Side-chain replacements in a minibinder directed at a response regulatory domain

The chemical problem at this site was to cover exposed hydrophobic side chains while also accommodating the charged groups and backbone of a neighboring strand. The target was a response regulatory domain-containing protein from unclassified Elusimicrobiota, and the binder was a helical protein of 69 residues. All structures and effects described here were model-based predictions, and none was tested by experiment.

Target sequence: MGPDSKQILVIDDSALNRKYLEILLTNSGFRVHLAANGEEGLRKIETLHPDLVIMDVVMPNINGWEACRRIRAAIVNDSIPIVVITSKNTPQDMLQAFEVGANEFISKPIDESEMLAAVDRLLQRGEGSSVAQKA

Starting binder sequence: MSEEERRRRERARRIEELVEELIRRLPGSGDSKEIARRVLDELEKRGIKLTREELQVIFRVLKRLLLRR

Folding the sequences together gives this model.
Amino acid sequence: MGPDSKQILVIDDSALNRKYLEILLTNSGFRVHLAANGEEGLRKIETLHPDLVIMDVVMPNINGWEACRRIRAAIVNDSIPIVVITSKNTPQDMLQAFEVGANEFISKPIDESEMLAAVDRLLQRGEGSSVAQKA
Amino acid sequence: MSEEERRRRERARRIEELVEELIRRLPGSGDSKEIARRVLDELEKRGIKLTREELQVIFRVLKRLLLRR
């Protein structure tokens, strides 16, 4: 899109999910890159230096929790915002997201407004602190 | 703001206050993961059934209070 568009990398082994998120985020003005698995995603992070990563943690080869840990282990990537997508809304998944250093945690089915709000918040749109500001 | 949004904000505020109270009652341990686990266990003991939105609220509160700031 524009030269100042934020770059988002989507890592998900489902072609349907990748296409869905690509359309949603492109229509919202973001430049979207795709990876079909964690290893491809890690390589693309090093090449593209995306502004935000969206990662489905339910992947058959390398799960998204392990991929998140690897992103955080590379010191250049420590500040990249990571949104993890989980299959269920469970406390165990929330604790895992907390442990691996994810910045947001979203469960399936993906709500479009919830996803866009999280992305906007993490890319410095200010929505993440709105509760404190509006008090 | 719709009435439904107001109810969601009120539930989120109530859960945030409860989580802050639970953390305040815990000793000053340095293990943030263990504190997070104990908070979730206590909510379960109280029979609080968490929605997807409420888990996200708890996630953000825990990150704010335990990991930095």

In the starting model, the binder's second and third helices lay against a target helix bearing P91, M94, L95, F98 and E99. The third helix also reached the target's strand from E104 to S107 and the nearby E114. Each variant was made from the best design so far and compared with it.

(1) For binding to the target, K33L was predicted to be beneficial. In the binder's second helix, lysine had formed a salt bridge with target E99. Leucine gave this up but stayed against E99 and also touched target L95, suggesting that nonpolar contact was worth more here than an exposed ion pair. The replacement was carried forward.

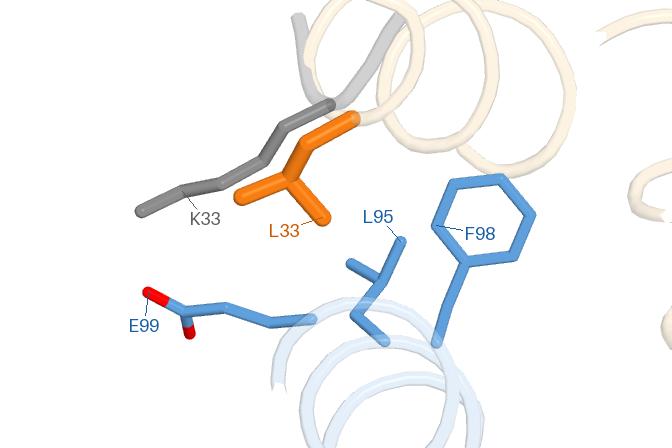
K33L beside target L95, F98 and E99, with the old side chain gray, the new one orange and target residues blue. Dashes in these pictures mark polar contacts in a single prediction; a bond that most other predictions lack is treated as absent in the text.

(2) Modeled next was R52G+F59H+K63R, in the third helix, and it appeared to enhance binding. Glycine surrendered the arginine's salt bridge to target E114 and its hydrogen bonds to the target backbone. Histidine kept the phenylalanine's contacts with target M94, A97, F98 and F105 and added hydrogen bonds to the backbone of A102 and N103. Binder R63 lay against that same loop, without the lysine's hydrogen bond. Pairing a ring with polar backbone may have helped, but the contributions could not be separated. All three were retained.

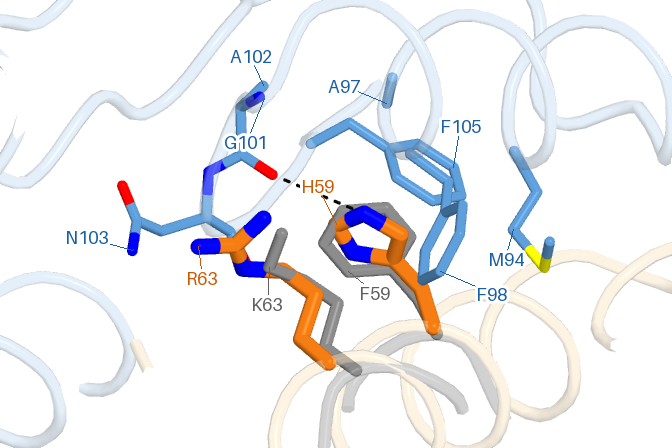
F59H and K63R near target M94, F98, A102, N103 and F105.

(3) With L40M+L62F, predicted target engagement improved. Methionine, in the second helix, met target P91, M94 and L95, and phenylalanine, in the third, met M94 and F98, just as the leucines had. Binder R63 gained a hydrogen bond to the backbone of target A102. The longer chain and larger ring may have filled the hydrophobic surface more fully, and the pair was kept.

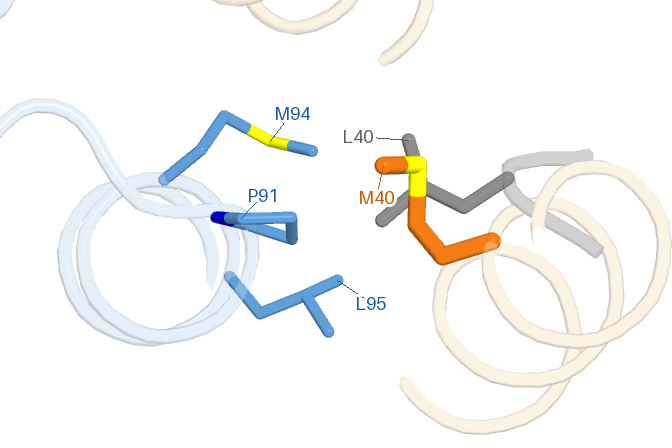
L40M beside target P91, M94 and L95.

(4) For binding, S32Q+M40Q+R60Y+F62Y was predicted to be strongly detrimental. The variant could not be placed reliably, so its contacts were unknown. It put polar groups at binder positions 40 and 62, which had covered target M94, enlarged residue 32 beside target F98, and removed the arginine that paired with target E104. Any of these could have contributed, and none was kept.

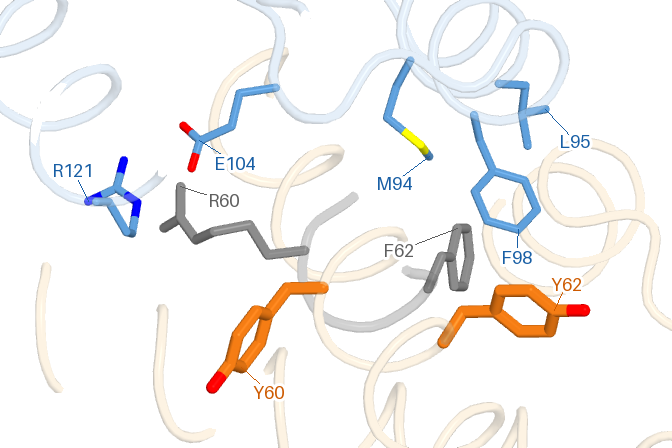
R60Y and F62Y overlaid on the earlier design's pose, near target M94, F98, E104 and R121.

(5) Modeled in this case was A36S+G52P+R63K, and it appeared to impair binding severely. No dependable arrangement of the complex emerged. Serine brought a hydroxyl to where the binder's alanine had met target F98, proline constrained the backbone early in the third helix, and lysine replaced an arginine bonded to the backbone of target A102. The set was discarded with no single cause established.

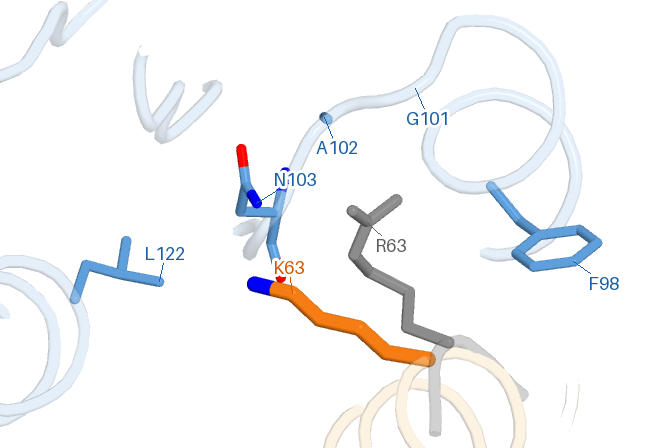
R63K overlaid on the earlier design's pose, near target F98, G101, A102 and N103.

(6) With S29Q, predicted engagement was comparable to that of the best design so far. Neither serine nor glutamine at this binder loop position made a persistent contact with the target, which probably explained the indifference. Serine was retained.

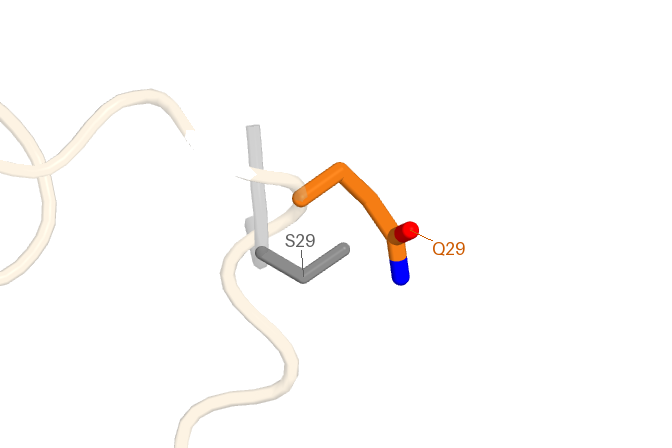
S29Q, with no target residue close enough to be drawn.

(7) For binding, L33I+L55Q was predicted to be highly unfavorable. Isoleucine kept the contact with target E99 and added F98. In the third helix, L55 had rested against target T90, P91 and M94, whereas glutamine left P91 and M94 and hydrogen-bonded to the backbone of N89. The new bond was plausibly poor compensation for the lost hydrophobic cover. Neither replacement was adopted.

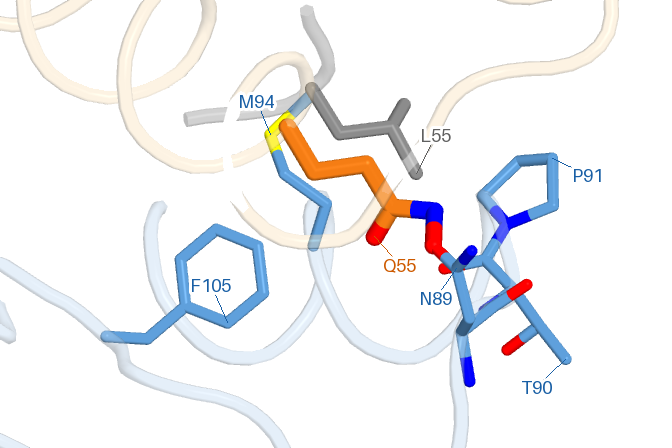
L55Q among target N89, T90, P91, M94 and F105.

(8) The next model carried L33Q+E53K+Q56S+L67Y, which appeared to leave binding essentially unaffected. Binder Q33 hydrogen-bonded to the backbone of target L95, and K53 formed a salt bridge with target D111 where glutamate had made no lasting contact. Serine preserved the hydrogen bonds of Q56 to target E114 and the F105 backbone. However, tyrosine only grazed target F98, which L67 had contacted, and binder R63 lost its backbone hydrogen bond. Gains and losses may have canceled, and the set was not kept.

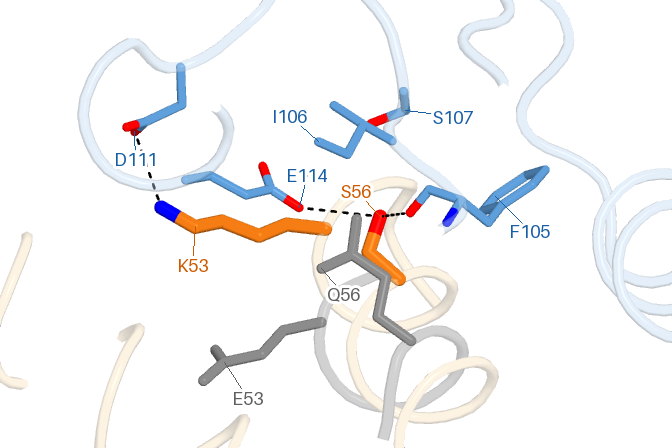
Q56S and E53K near target F105, S107, D111 and E114.

(9) With A36N+F62L+R63K, predicted engagement fell sharply. The model gave no trustworthy placement. All three binder positions had touched target F98, and the variant made the first larger and polar, the second smaller and the third a simple amine. Although L62 and K63 had both been present in the starting design, their effects here were not isolated. The variant was set aside.

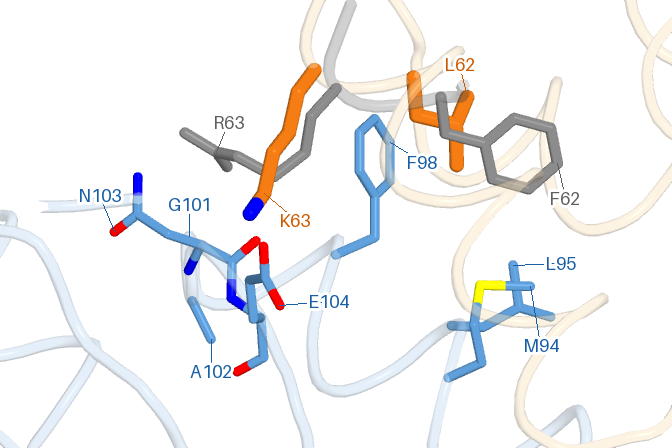
R63K and F62L overlaid on the earlier design's pose, near target M94, F98, A102 and N103.

(10) For binding, S32A+M40L+F62H was predicted to be very harmful. Its position on the target was uncertain. Alanine removed a hydroxyl beside target F98, and leucine restored the starting residue over P91, M94 and L95. Histidine put a polar ring against target M94 and F98, a reasonable but unproven explanation for the loss. None was carried forward.

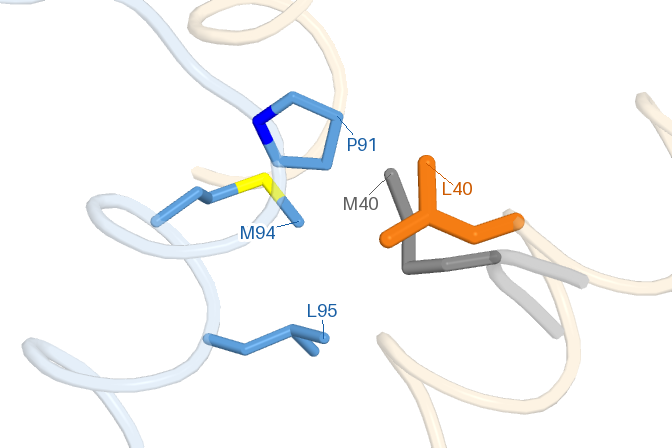
L40 in place of methionine (M40L), beside target P91, M94 and L95.

(11) Modeled here was A36L+R37F+L55V+R63N, and it appeared to weaken binding greatly. No reliable complex was obtained. Leucine may have crowded target F98, while phenylalanine replaced an arginine that had only brushed target L95. Valine and asparagine shortened binder side chains that had reached target P91 and the A102 loop, respectively. The set was dropped.

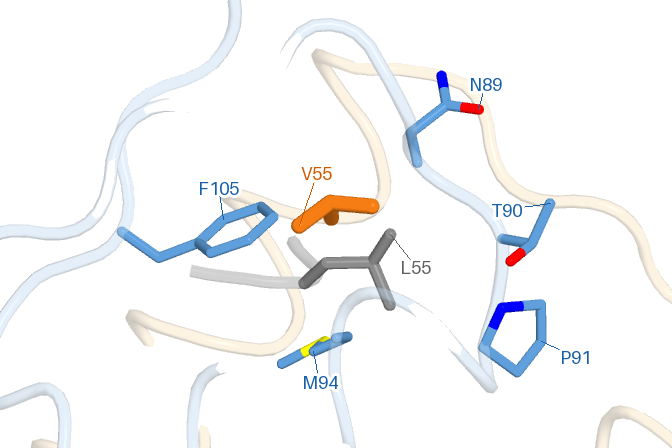
L55V near target N89, T90, P91, M94 and F105.

(12) With S32I+L55T+F62V, predicted engagement was greatly reduced. Isoleucine still touched target F98, but both T55 and V62 lost contact with target M94, and threonine bonded to the backbone of N89. Binder H59 also lost its hydrogen bond to target A102, and R60 its salt bridge to E104. Uncovering M94 seemed a likely cost of the smaller side chains, and the variant was not retained.

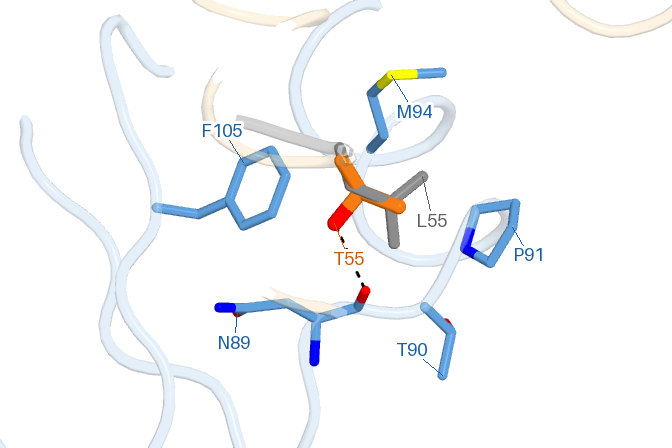
L55T beside target N89, T90, P91, M94 and F105.

(13) For binding, R63F was predicted to be detrimental. Phenylalanine lay along target G101, A102 and N103, but lacked the arginine's contact with F98 and its hydrogen bond to the A102 backbone. This single replacement suggested that a long, flexible, polar side chain suited the edge of the target loop better than a rigid ring. Arginine stayed.

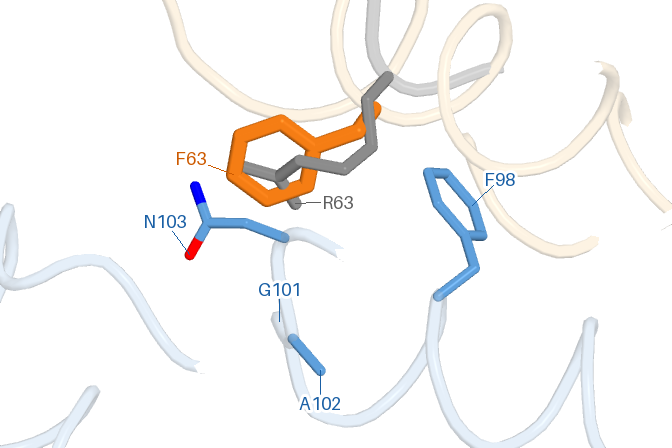
R63F near target F98, G101, A102 and N103.

(14) Modeled in this variant was G52T, and it appeared to make little difference to binding. Glycine had scarcely reached target N89, whereas threonine lay against it and formed a hydrogen bond. An exposed bond of this kind may gain little over hydrogen bonding to water. Glycine was kept.

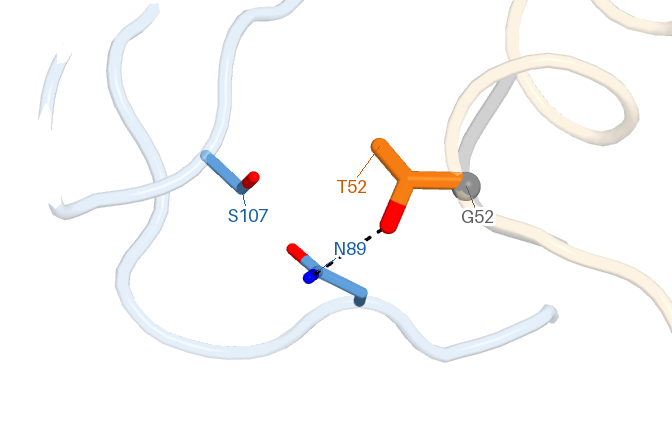
G52T beside target N89 and S107.

(15) With E53K+E54D+Q56S+L67H, predicted engagement improved. Binder K53 formed salt bridges with target D111 and E114, replacing an acid near acids with a complementary charge. Serine kept the hydrogen bonds to target E114 and the F105 backbone, and binder L55 extended its contacts to N89 and F105. Neither D54 nor H67 touched the target consistently. Variant 8 had shared E53K+Q56S without a net gain, so the added bridge to E114, the retained binder L33 or the other differences may have mattered. All four were carried forward.

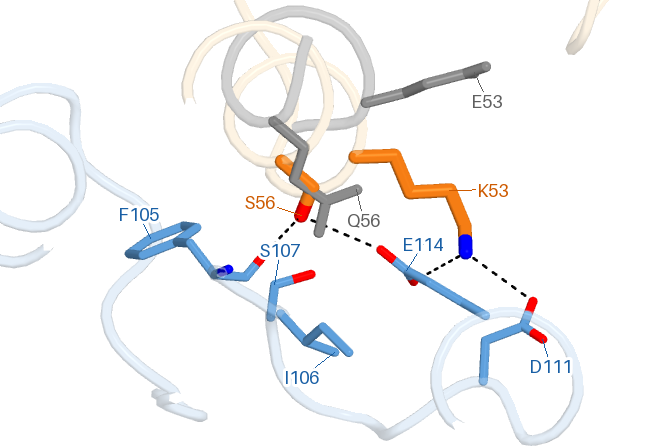
Q56S and E53K near target F105, S107, D111 and E114.

(16) For binding, L33M+L55V+R60Q was predicted to be strongly detrimental. Methionine broadened the contact at position 33 to target L95 and F98. Valine kept target M94 and F105 but no longer reached N89, T90 or P91. Glutamine could not maintain the salt bridge to target E104, and binder S56 lost its bond to E114. These losses along the third helix probably outweighed the added contact, and the set was discarded.

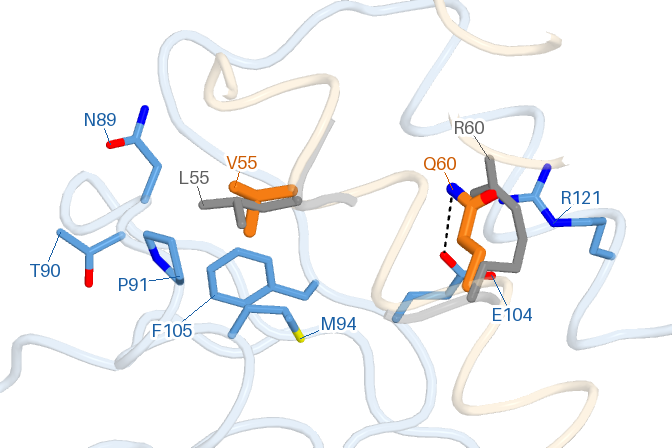
L55V and R60Q near target P91, M94, E104, F105 and R121.

(17) Modeled next was F62Y+R68A, and it appeared to impair binding severely. Tyrosine still met target M94 and F98, but brought a hydroxyl to that nonpolar surface. In the binder's terminal loop, alanine lost the arginine's contact with target F98 and its hydrogen bond to the E99 backbone. The salt bridges from binder K53 to target D111 and from R60 to E104 also disappeared. Either replacement could have been responsible, and neither was kept.

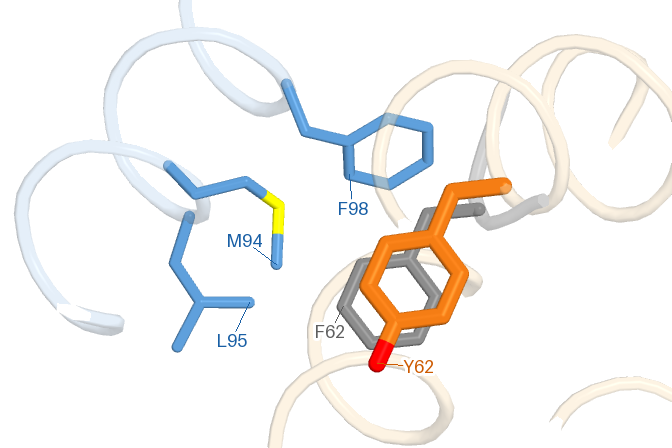
F62Y beside target M94, L95 and F98.

(18) With L33K+L55V, predicted engagement was far below that of the best design so far. Lysine touched target E99 without recovering the original salt bridge. Valine again fell short of target N89, T90 and P91, while binder I58 lost contact with target M94 and R60 lost its bridge to E104. Reversing the first gain and shortening residue 55 probably both contributed. The pair was not adopted.

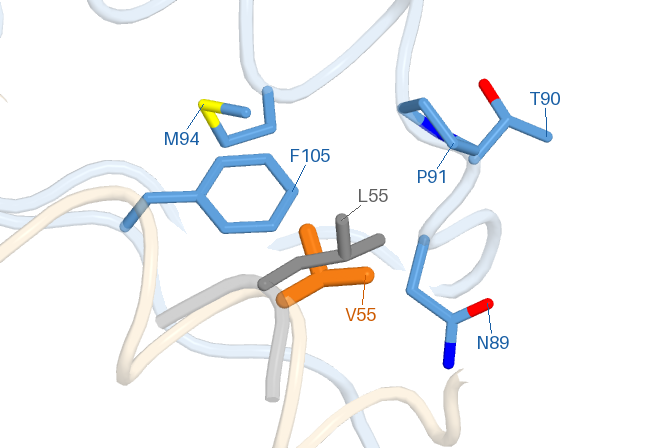
L55V near target N89, T90, P91, M94 and F105.

The best design overall was variant 15, which combined K33L+L40M+R52G+E53K+E54D+Q56S+F59H+L62F+K63R+L67H. It was predicted to bind far better than the starting design, and its interface was modeled with confidence.

Final binder sequence: MSEEERRRRERARRIEELVEELIRRLPGSGDSLEIARRVMDELEKRGIKLTGKDLSVIHRVFRRLLHRR

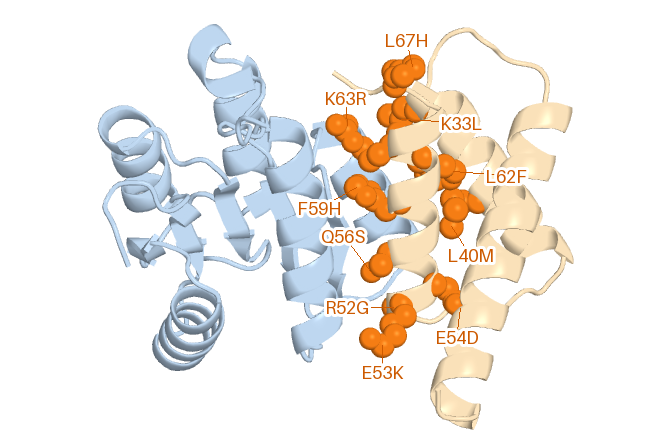
The final complex, with the target pale blue, the binder pale orange and side chains that differ from the start shown as orange spheres.

The predictions favored continuous hydrophobic cover of target P91, M94, L95 and F98, supplied by binder M40, L55 and F62, with a small A36 against F98 and leucine rather than lysine at position 33. Every variant that shortened L55 or made it polar fared much worse, as did every one that altered F62 or enlarged or added polarity to A36. These changes always came with others, so the evidence lay in their recurrence.

Around this core, the predictions favored polar side chains matched to the target's backbone and acids: binder H59 beside the A102 backbone, S56 bonded to the F105 backbone and E114, K53 facing D111 and E114, and R60 facing E104. Arginine was preferred to an aromatic ring at binder position 63, and R68 added cover of target F98, while positions 29 and 52 tolerated glutamine and threonine, respectively. Above all, the models argued against giving up nonpolar contact around target P91 and M94 in exchange for a hydrogen bond at the rim.